# Shaping a nanobody against a DUF427 domain-containing protein

The target is a DUF427 domain-containing protein from sordariomyceta: MSIRKLNVQTFPRPPLVERAPRHIQIKWHGQLIADVPPGEAYWVLETHHPPTYYIPPSLVRLPLATTPRSTFCEWKGTATYYSIMSPISAAETISNRIWAYNEPAKGYEAIKGYLAFYASPWECYVDGERAQPQPGDFYGGWVTSDVEGVVKGQWGTWDPVL

The starting nanobody, numbered sequentially along its chain, is: QWQLVESGGGLVQAGGSLRLSCTASGFKIRNKFTGWYRQTAGNEREWVALINQEDFTTNADSVKGRFTISRDNAKNTVYLQMNSLKPEDTAVYYCTAYEGVGVIVTKMYWGQGTPVTVSS

Predicted structure:
């Protein structure tokens, strides 16, 4: 299947949820911690955002613990955040870089309990391409070479929070 | 309340094999994350292998193809089969288990460790 061009200006509001036709891999310290075949993740497409990927929890290879952080999205509802323990050290834990909507708002039931990762600090790949974090490291979209248009966070200050 | 007891460690020649066992008491290992970590002198504990709530197994790259994690729910026991051992595998090996639901965990338990020495 040819790769769809991803012009963020053309993405809708409210955000579109659909199966992502992309192979998603997440590595940490060189260890593969998720390997998601094409069509098994969802992506959420919202105007001025690169895709945010939501992966099945059963395909995450390391355990996650809930943290006290939550955020609110006017479209999707309340996000719960998680920590993950390092695959190379029991003393290393990364917090609040993974989230899920466990009680999503109407229209977003498909991603209930699916896990979204910020592109950093992991080594995240979309069809083998290393993804970069959305500019400003505030939003959780993944930037790849097929992403076009002006994304939120490029200038640091002109957008509201989720 | 939850206890994990490792056994099967010892001295082995490079290229040899050992099988570690970890018996749980106070809880059932069925459908839980369980696994093995190891600690070499002067270092933090490192992941070796995990078996998740759905029996998917993963290994650290350093032991991939050589070590196999498994469990026997009837014996409430997790195993680590270690083949083609190298001196670099010398460590204290710790069994772990996680309390929680699916991938989401609330507490991690450790055994007391079993030492493994691989001589050249």
């Amino acid at each position: 299947m040819s790769i769809r061009k991803l012009n963020v200006q053309t993405f809708p509001r409210p955000p579109l949820v659909e199966r992502a036709p992309r192979h998603i891999q997440i590595k940490w310290h060189g260890q593969l911690i998720a390997d998601v075949p094409p069509g098994e993740a969802y992506w959420v497409l919202e105007t001025h955002h690169p895709p945010t990927y939501y992966i099945p929890p059963s395909l995450v290879r390391l355990p996650l613990a809930t943290t006290p952080r939550s955020t609110f999205c006017e479209w999707k509802g309340t996000a719960t955040y998680y920590s993950i323990m390092s695959p190379i050290s029991a003393a290393e834990t990364i917090s609040n870089r993974i989230w899920a909507y466990n009680e999503p708002a109407k229209g977003y039931e498909a991603i209930k309990g699916y896990l979204a990762f910020y592109a950093s600090p992991w080594e995240c790949y979309v069809d083998g391409e290393r993804a970069q974090p959305q500019p400003g490291d505030f939003y959780g979209g993944w930037v790849t070479s097929d992403v076009e248009g002006v994304v939120k966070g490029q200038w640091g200050t002109w957008d509201p929070v989720l | 309340q939850w206890q994990l007891v490792e056994s099967g460690g010892g001295l082995v020649q490079a290229g040899g094999s050992l099988r570690l066992s970890c018996t749980a008491s106070g809880f059932k290992i069925r459908n839980k994350f369980t696994g093995w970590y190891r600690q070499t002198a002067g270092n933090e504990r490192e992941w070796v292998a995990l078996i998740n709530q759905e029996d998917f197994t993963t290994n650290a790259d350093s032991v991939k193809g050589r070590f196999t994690i498994s469990r026997d729910n009837a014996k409430n026991t997790v195993y680590l089969q270690m083949n083609s051992l190298k001196p670099e595998d010398t460590a204290v090996y710790y069994c772990t288990a996680y309390e929680g639901v699916g991938v989401i965990v609330t507490k991690m338990y450790w055994g007391q460790g079993t030492p493994v020495t691989v001589s050249s």

All structures and outcomes below are computed predictions, plausible but untested by experiment.

## CDR1 and CDR2 beside the target's Val60–Pro63 loop

The first candidate carries Asn52→Leu in CDR2, which is predicted to make the nanobody bind far worse. Asn52 only grazes target Ser58, yet with leucine the nanobody has no reliable placement. So faint a contact does not explain the loss, and the starting design remains the current lead.

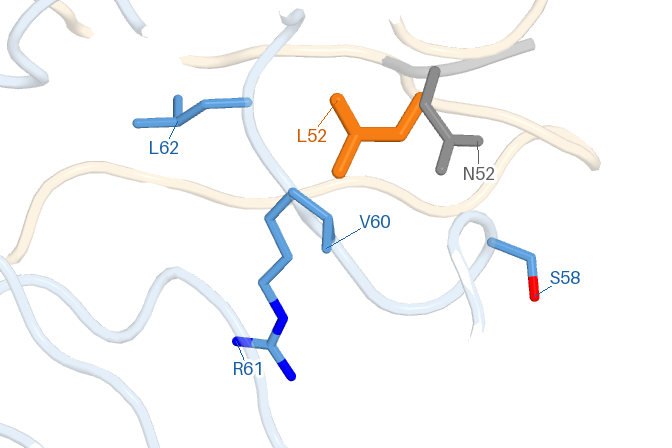
Asn52→Leu, overlaid on the earlier pose, with the old side chain gray, the new one orange, and target Ser58, Val60, Arg61 and Leu62 blue. The close-ups each come from a single predicted structure, whose polar contacts are dashed; the text goes by what most predictions agree on, which may be fewer bonds.

The Phe33→Met candidate, edited in CDR1, performs better than the current lead in the model and replaces it. Phenylalanine lies against target Arg61, Leu62 and Pro63, whereas methionine keeps only Pro63. Binder Trp47 leaves target Gln31, but binder Thr58 and Val103 gain packing against target Leu62 and Leu64, respectively. A slim, flexible side chain may let these other residues settle closer.

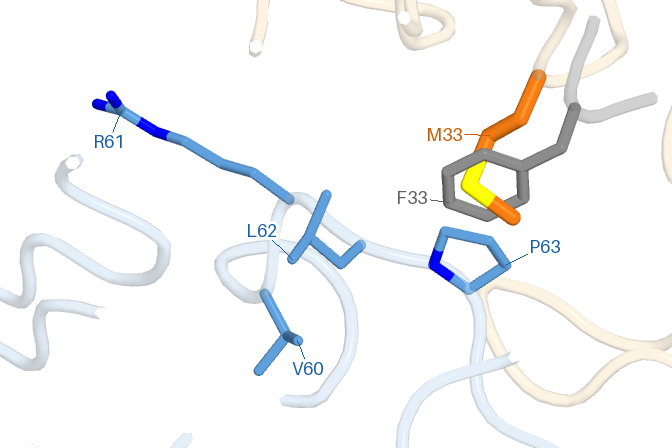
Phe33→Met beside target Val60 through Pro63.

If Thr58→Asn is made in CDR2, the current lead is expected to remain the better binder. Threonine rests on target Leu62, while asparagine merely brushes target Gln31, Leu32 and Arg61. Contacts rearrange elsewhere too, with binder Leu50 moving from target Pro63 to Leu62, which suggests that the larger amide fits awkwardly.

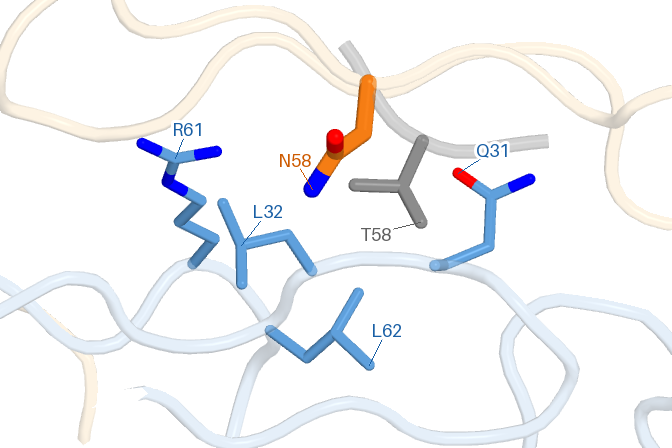
Thr58→Asn beside target Gln31, Leu32, Arg61 and Leu62.

Thr58→Val leaves predicted binding about the same and is not carried forward. Valine, close to threonine in shape, holds on to target Leu62 and also reaches Ile88. The hydroxyl therefore appears dispensable.

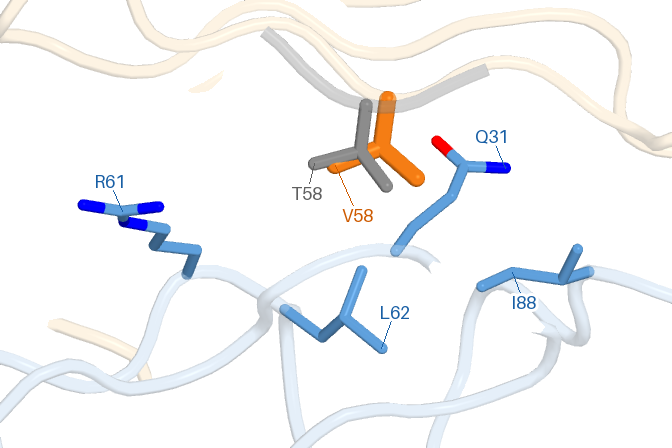
Thr58→Val beside target Gln31, Arg61, Leu62 and Ile88.

The Thr58→Ser candidate is modelled on par with the current lead, so threonine stays. Serine exchanges the packing against target Leu62 for a hydrogen bond to target Gln31. Taken with valine and asparagine, this suggests that compactness matters more here than polarity.

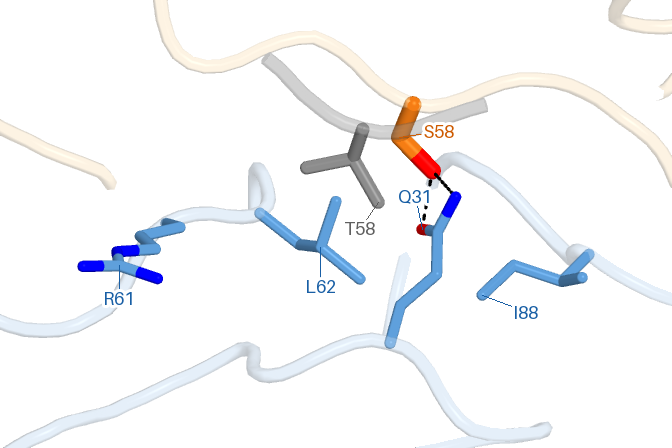
Thr58→Ser beside target Gln31, Arg61, Leu62 and Ile88.

## Contacts along target Arg61 to Leu64

With Val103→Ile in CDR3, the candidate is expected to fall far behind the current lead. Both residues form a backbone hydrogen bond with target Leu64, but isoleucine gives up packing on that leucine and spreads onto target Pro57, Leu62 and Pro63. Binder Thr58 loses target Leu62, and binder Val105 loses target Met85. One extra carbon may be enough to crowd the site and displace other contacts.

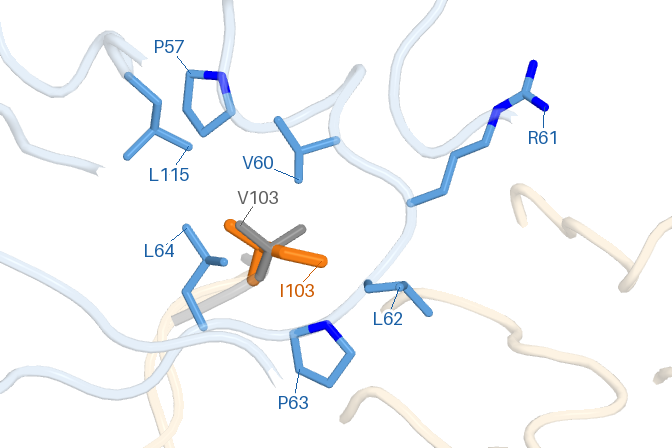
Val103→Ile beside target Pro57, Val60, Leu62, Pro63 and Leu64.

Back in CDR1, Met33→Ile weakens predicted binding. Either side chain meets target Pro63, but with isoleucine, binder Thr58 parts from target Leu62 and binder Val103 from target Val60. Like the phenylalanine ring, a branched side chain probably adapts less readily than methionine, which is retained.

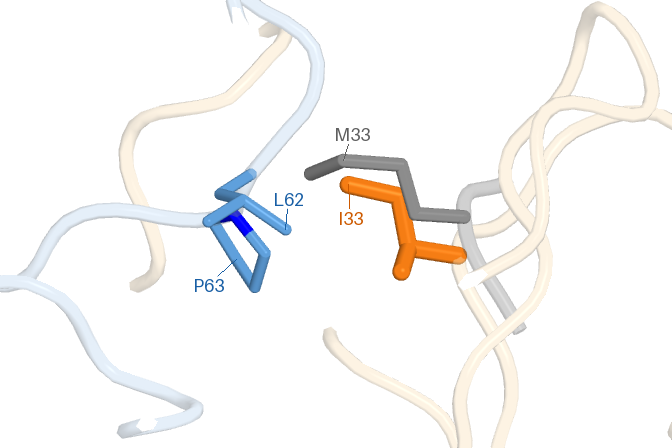
Met33→Ile beside target Leu62 and Pro63.

The CDR2 candidate Phe56→Glu performs far worse than the current lead in the prediction. Phenylalanine lies against target Arg61, and although glutamate could in principle pair with that arginine, no convincing complex emerges. A broad, uncharged surface seems more useful here than an opposite charge.

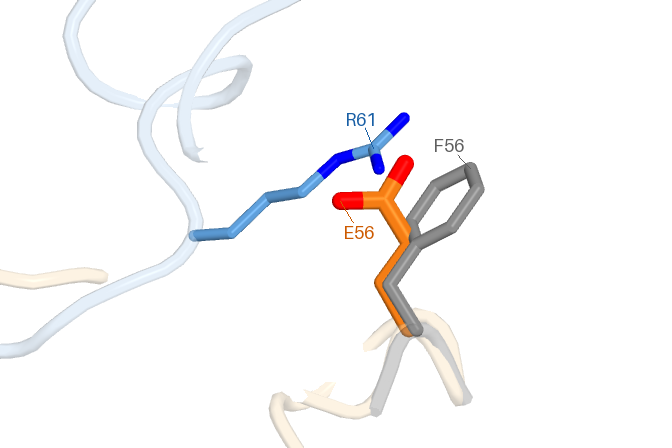
Phe56→Glu, overlaid on the earlier pose, beside target Arg61.

If Gly100→Leu is introduced in CDR3, the current lead is predicted to be outperformed, so the edit is carried forward. Glycine has no consistent partner, whereas leucine lightly touches target Pro63, and binder Met33 now reaches target Leu62. These gains are modest, so leucine may also help by restricting a loop that glycine leaves flexible.

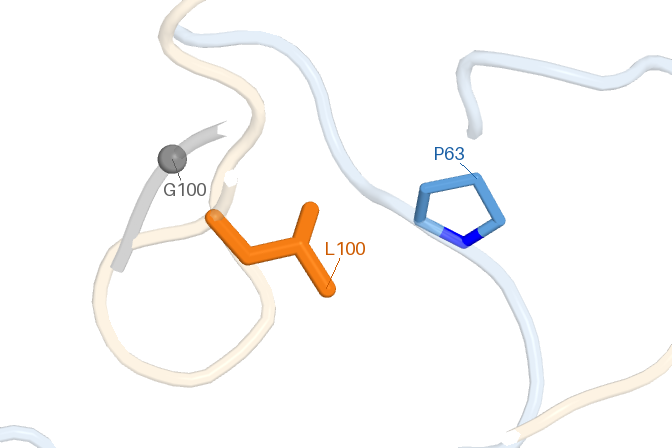
Gly100→Leu beside target Pro63.

In CDR2, Asn52→Val makes computed binding far worse. Both residues only skim target Arg61, but with valine, binder Met33 and Thr58 both lose target Leu62. Since leucine also fares badly, the polar amide may help position this part of the nanobody.

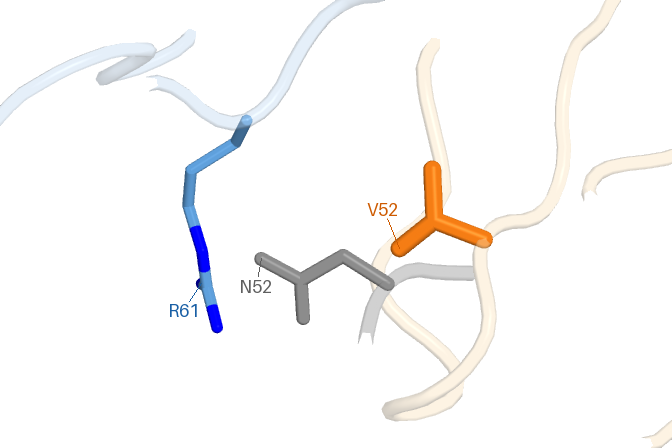
Asn52→Val beside target Arg61.

## Between target Pro63 and the Met85–Ile88 loop

The CDR3 candidate Met108→Glu is predicted to perform far worse than the current lead. Methionine makes only glancing contact with target Met85, yet glutamate leaves the binding arrangement uncertain. A charge may be unwelcome near this nonpolar side chain, though so small a contact offers little evidence.

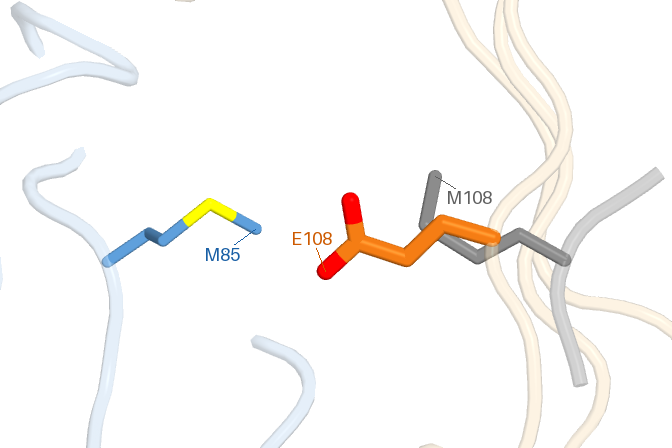
Met108→Glu beside target Met85.

Should Leu50→Gly be made in CDR2, the current lead is expected to stay much the better binder. Leucine sits against target Pro63, while glycine keeps no lasting contact, and Trp47 of the binder's framework loses target Ile88. Removing the side chain probably leaves a gap in the hydrophobic surface.

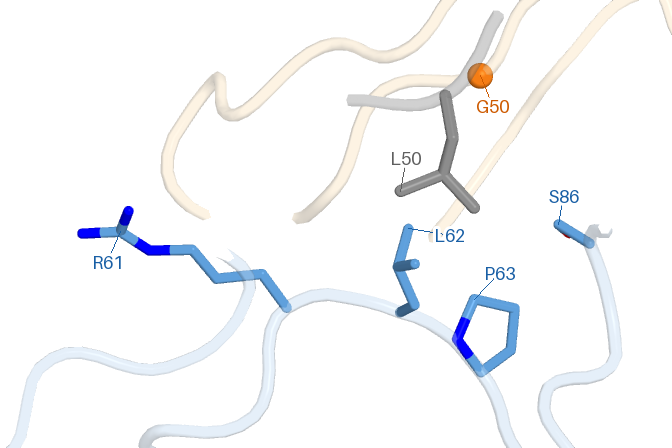
Leu50→Gly beside target Arg61, Leu62, Pro63 and Ser86.

In CDR3, Tyr98→Leu improves predicted binding, and this candidate becomes the current lead. Leucine keeps the contact with target Pro63 but gives up tyrosine's hydrogen bond to target Ser86. The nanobody shifts, bringing its Trp47 onto target Met85 and its Leu50 onto target Pro87, while its Asn52 forms a hydrogen bond to the backbone of target Arg61. Some contacts lapse, including a backbone hydrogen bond from binder Asn59 to target Gln31. The smaller side chain apparently permits a fit that outweighs these losses.

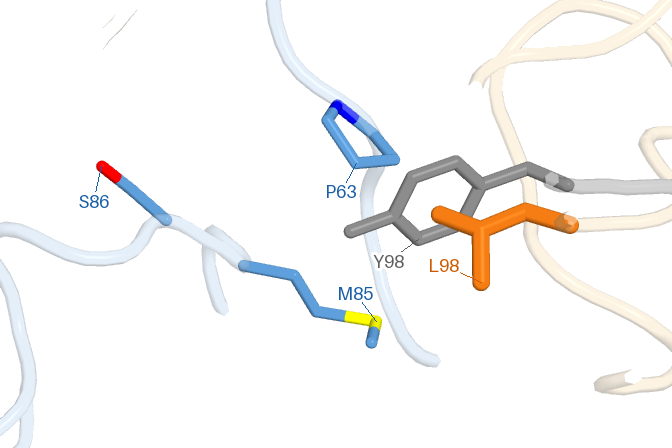
Tyr98→Leu beside target Pro63, Met85 and Ser86.

The Val105→Ile candidate, also edited in CDR3, falls far short of the current lead in the model. Valine forms a backbone hydrogen bond with target Leu64 and leans on target Met85, whereas isoleucine yields no dependable complex. As at binder position 103, backbone pairing may leave little room for a longer side chain.

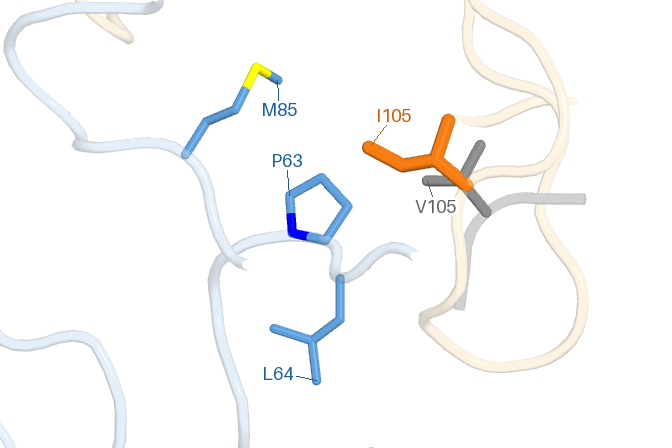
Val105→Ile beside target Pro63, Leu64 and Met85.

## Around target Arg61 and Pro63

If Phe56→Arg is made, the current lead is predicted to be the better binder by a wide margin. The ring now spans target Gln31, Arg61 and Leu62, and with arginine the nanobody finds no clear placement. Repulsion from target Arg61 may contribute, but because glutamate also does poorly, loss of the nonpolar ring is the likelier shared cause.

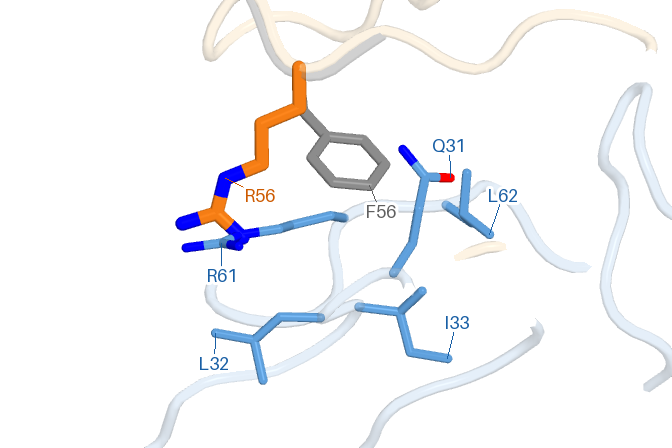
Phe56→Arg, overlaid on the earlier pose, beside target Gln31, Arg61 and Leu62.

Leu98→Phe makes modelled binding far worse. The ring still meets target Pro63, but the contacts that arrived with leucine disappear, including the hydrogen bond from binder Asn52 to target Arg61. New ones, such as a hydrogen bond from binder Tyr37 to target Ser86, do not compensate. Both phenylalanine and tyrosine trail leucine, which points to aromatic bulk as the obstacle.

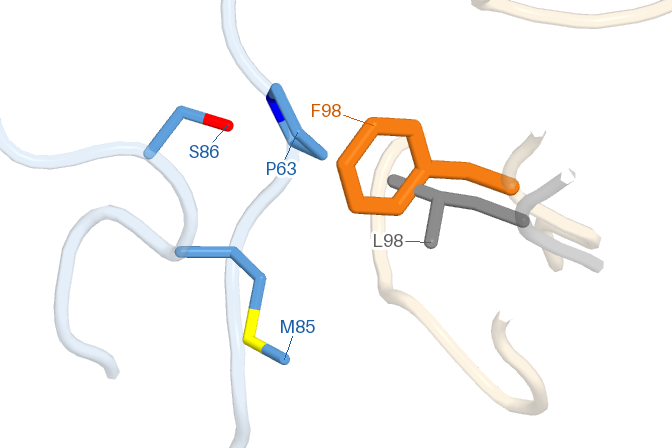
Leu98→Phe beside target Pro63, Met85 and Ser86.

The Asn52→Asp candidate is computed to perform far worse than the current lead. Aspartate forms a salt bridge with target Arg61 in place of the hydrogen bond to its backbone. The nanobody moves, so that its Met33 loses target Leu62 and its Trp47 loses target Met85 and Pro87. Like leucine and valine, aspartate lacks a side-chain hydrogen bond donor, which may be what this position requires.

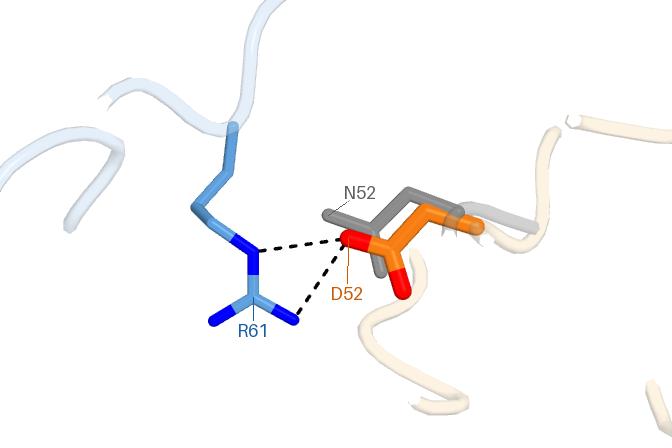
Asn52→Asp beside target Arg61.

## The interface as a whole

The best design of the series carries Phe33→Met + Tyr98→Leu + Gly100→Leu. It is predicted to bind far better than the starting nanobody, through a confidently modelled interface.

Its sequence is: QWQLVESGGGLVQAGGSLRLSCTASGFKIRNKMTGWYRQTAGNEREWVALINQEDFTTNADSVKGRFTISRDNAKNTVYLQMNSLKPEDTAVYYCTALELVGVIVTKMYWGQGTPVTVSS

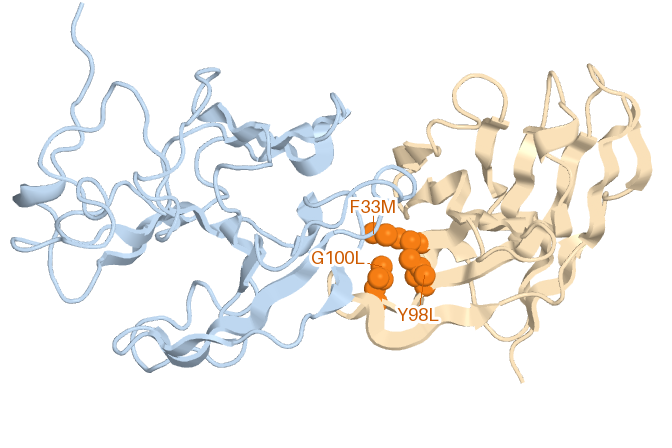
The final complex, with the target pale blue, the binder pale orange, and side chains that differ from the start as orange spheres.

The predictions favor a binder that surrounds target Pro63 with nonpolar, nonaromatic side chains: flexible Met33, Leu50 and Leu98, with Leu100 at the margin. In CDR3, they favor valines at 103 and 105, whose backbones pair with the target strand at Leu64, while binder Ile104 lies against target Leu64 and Tyr82. The binder's Trp47 covers target Met85 to Pro87. In CDR2, the preferred residues are a neutral asparagine at 52 for the backbone of target Arg61, a phenylalanine at 56 against that same arginine, and a compact residue at 58, where threonine, valine and serine fare alike.

The predictions argue against charges at binder positions 52, 56 and 108, nonpolar replacements at 52, rings at 33 and 98, isoleucine at 33, 103 and 105, asparagine at 58, and glycine at 50. On this target, an added contact or salt bridge appears to be worth little if it disturbs the packing around it.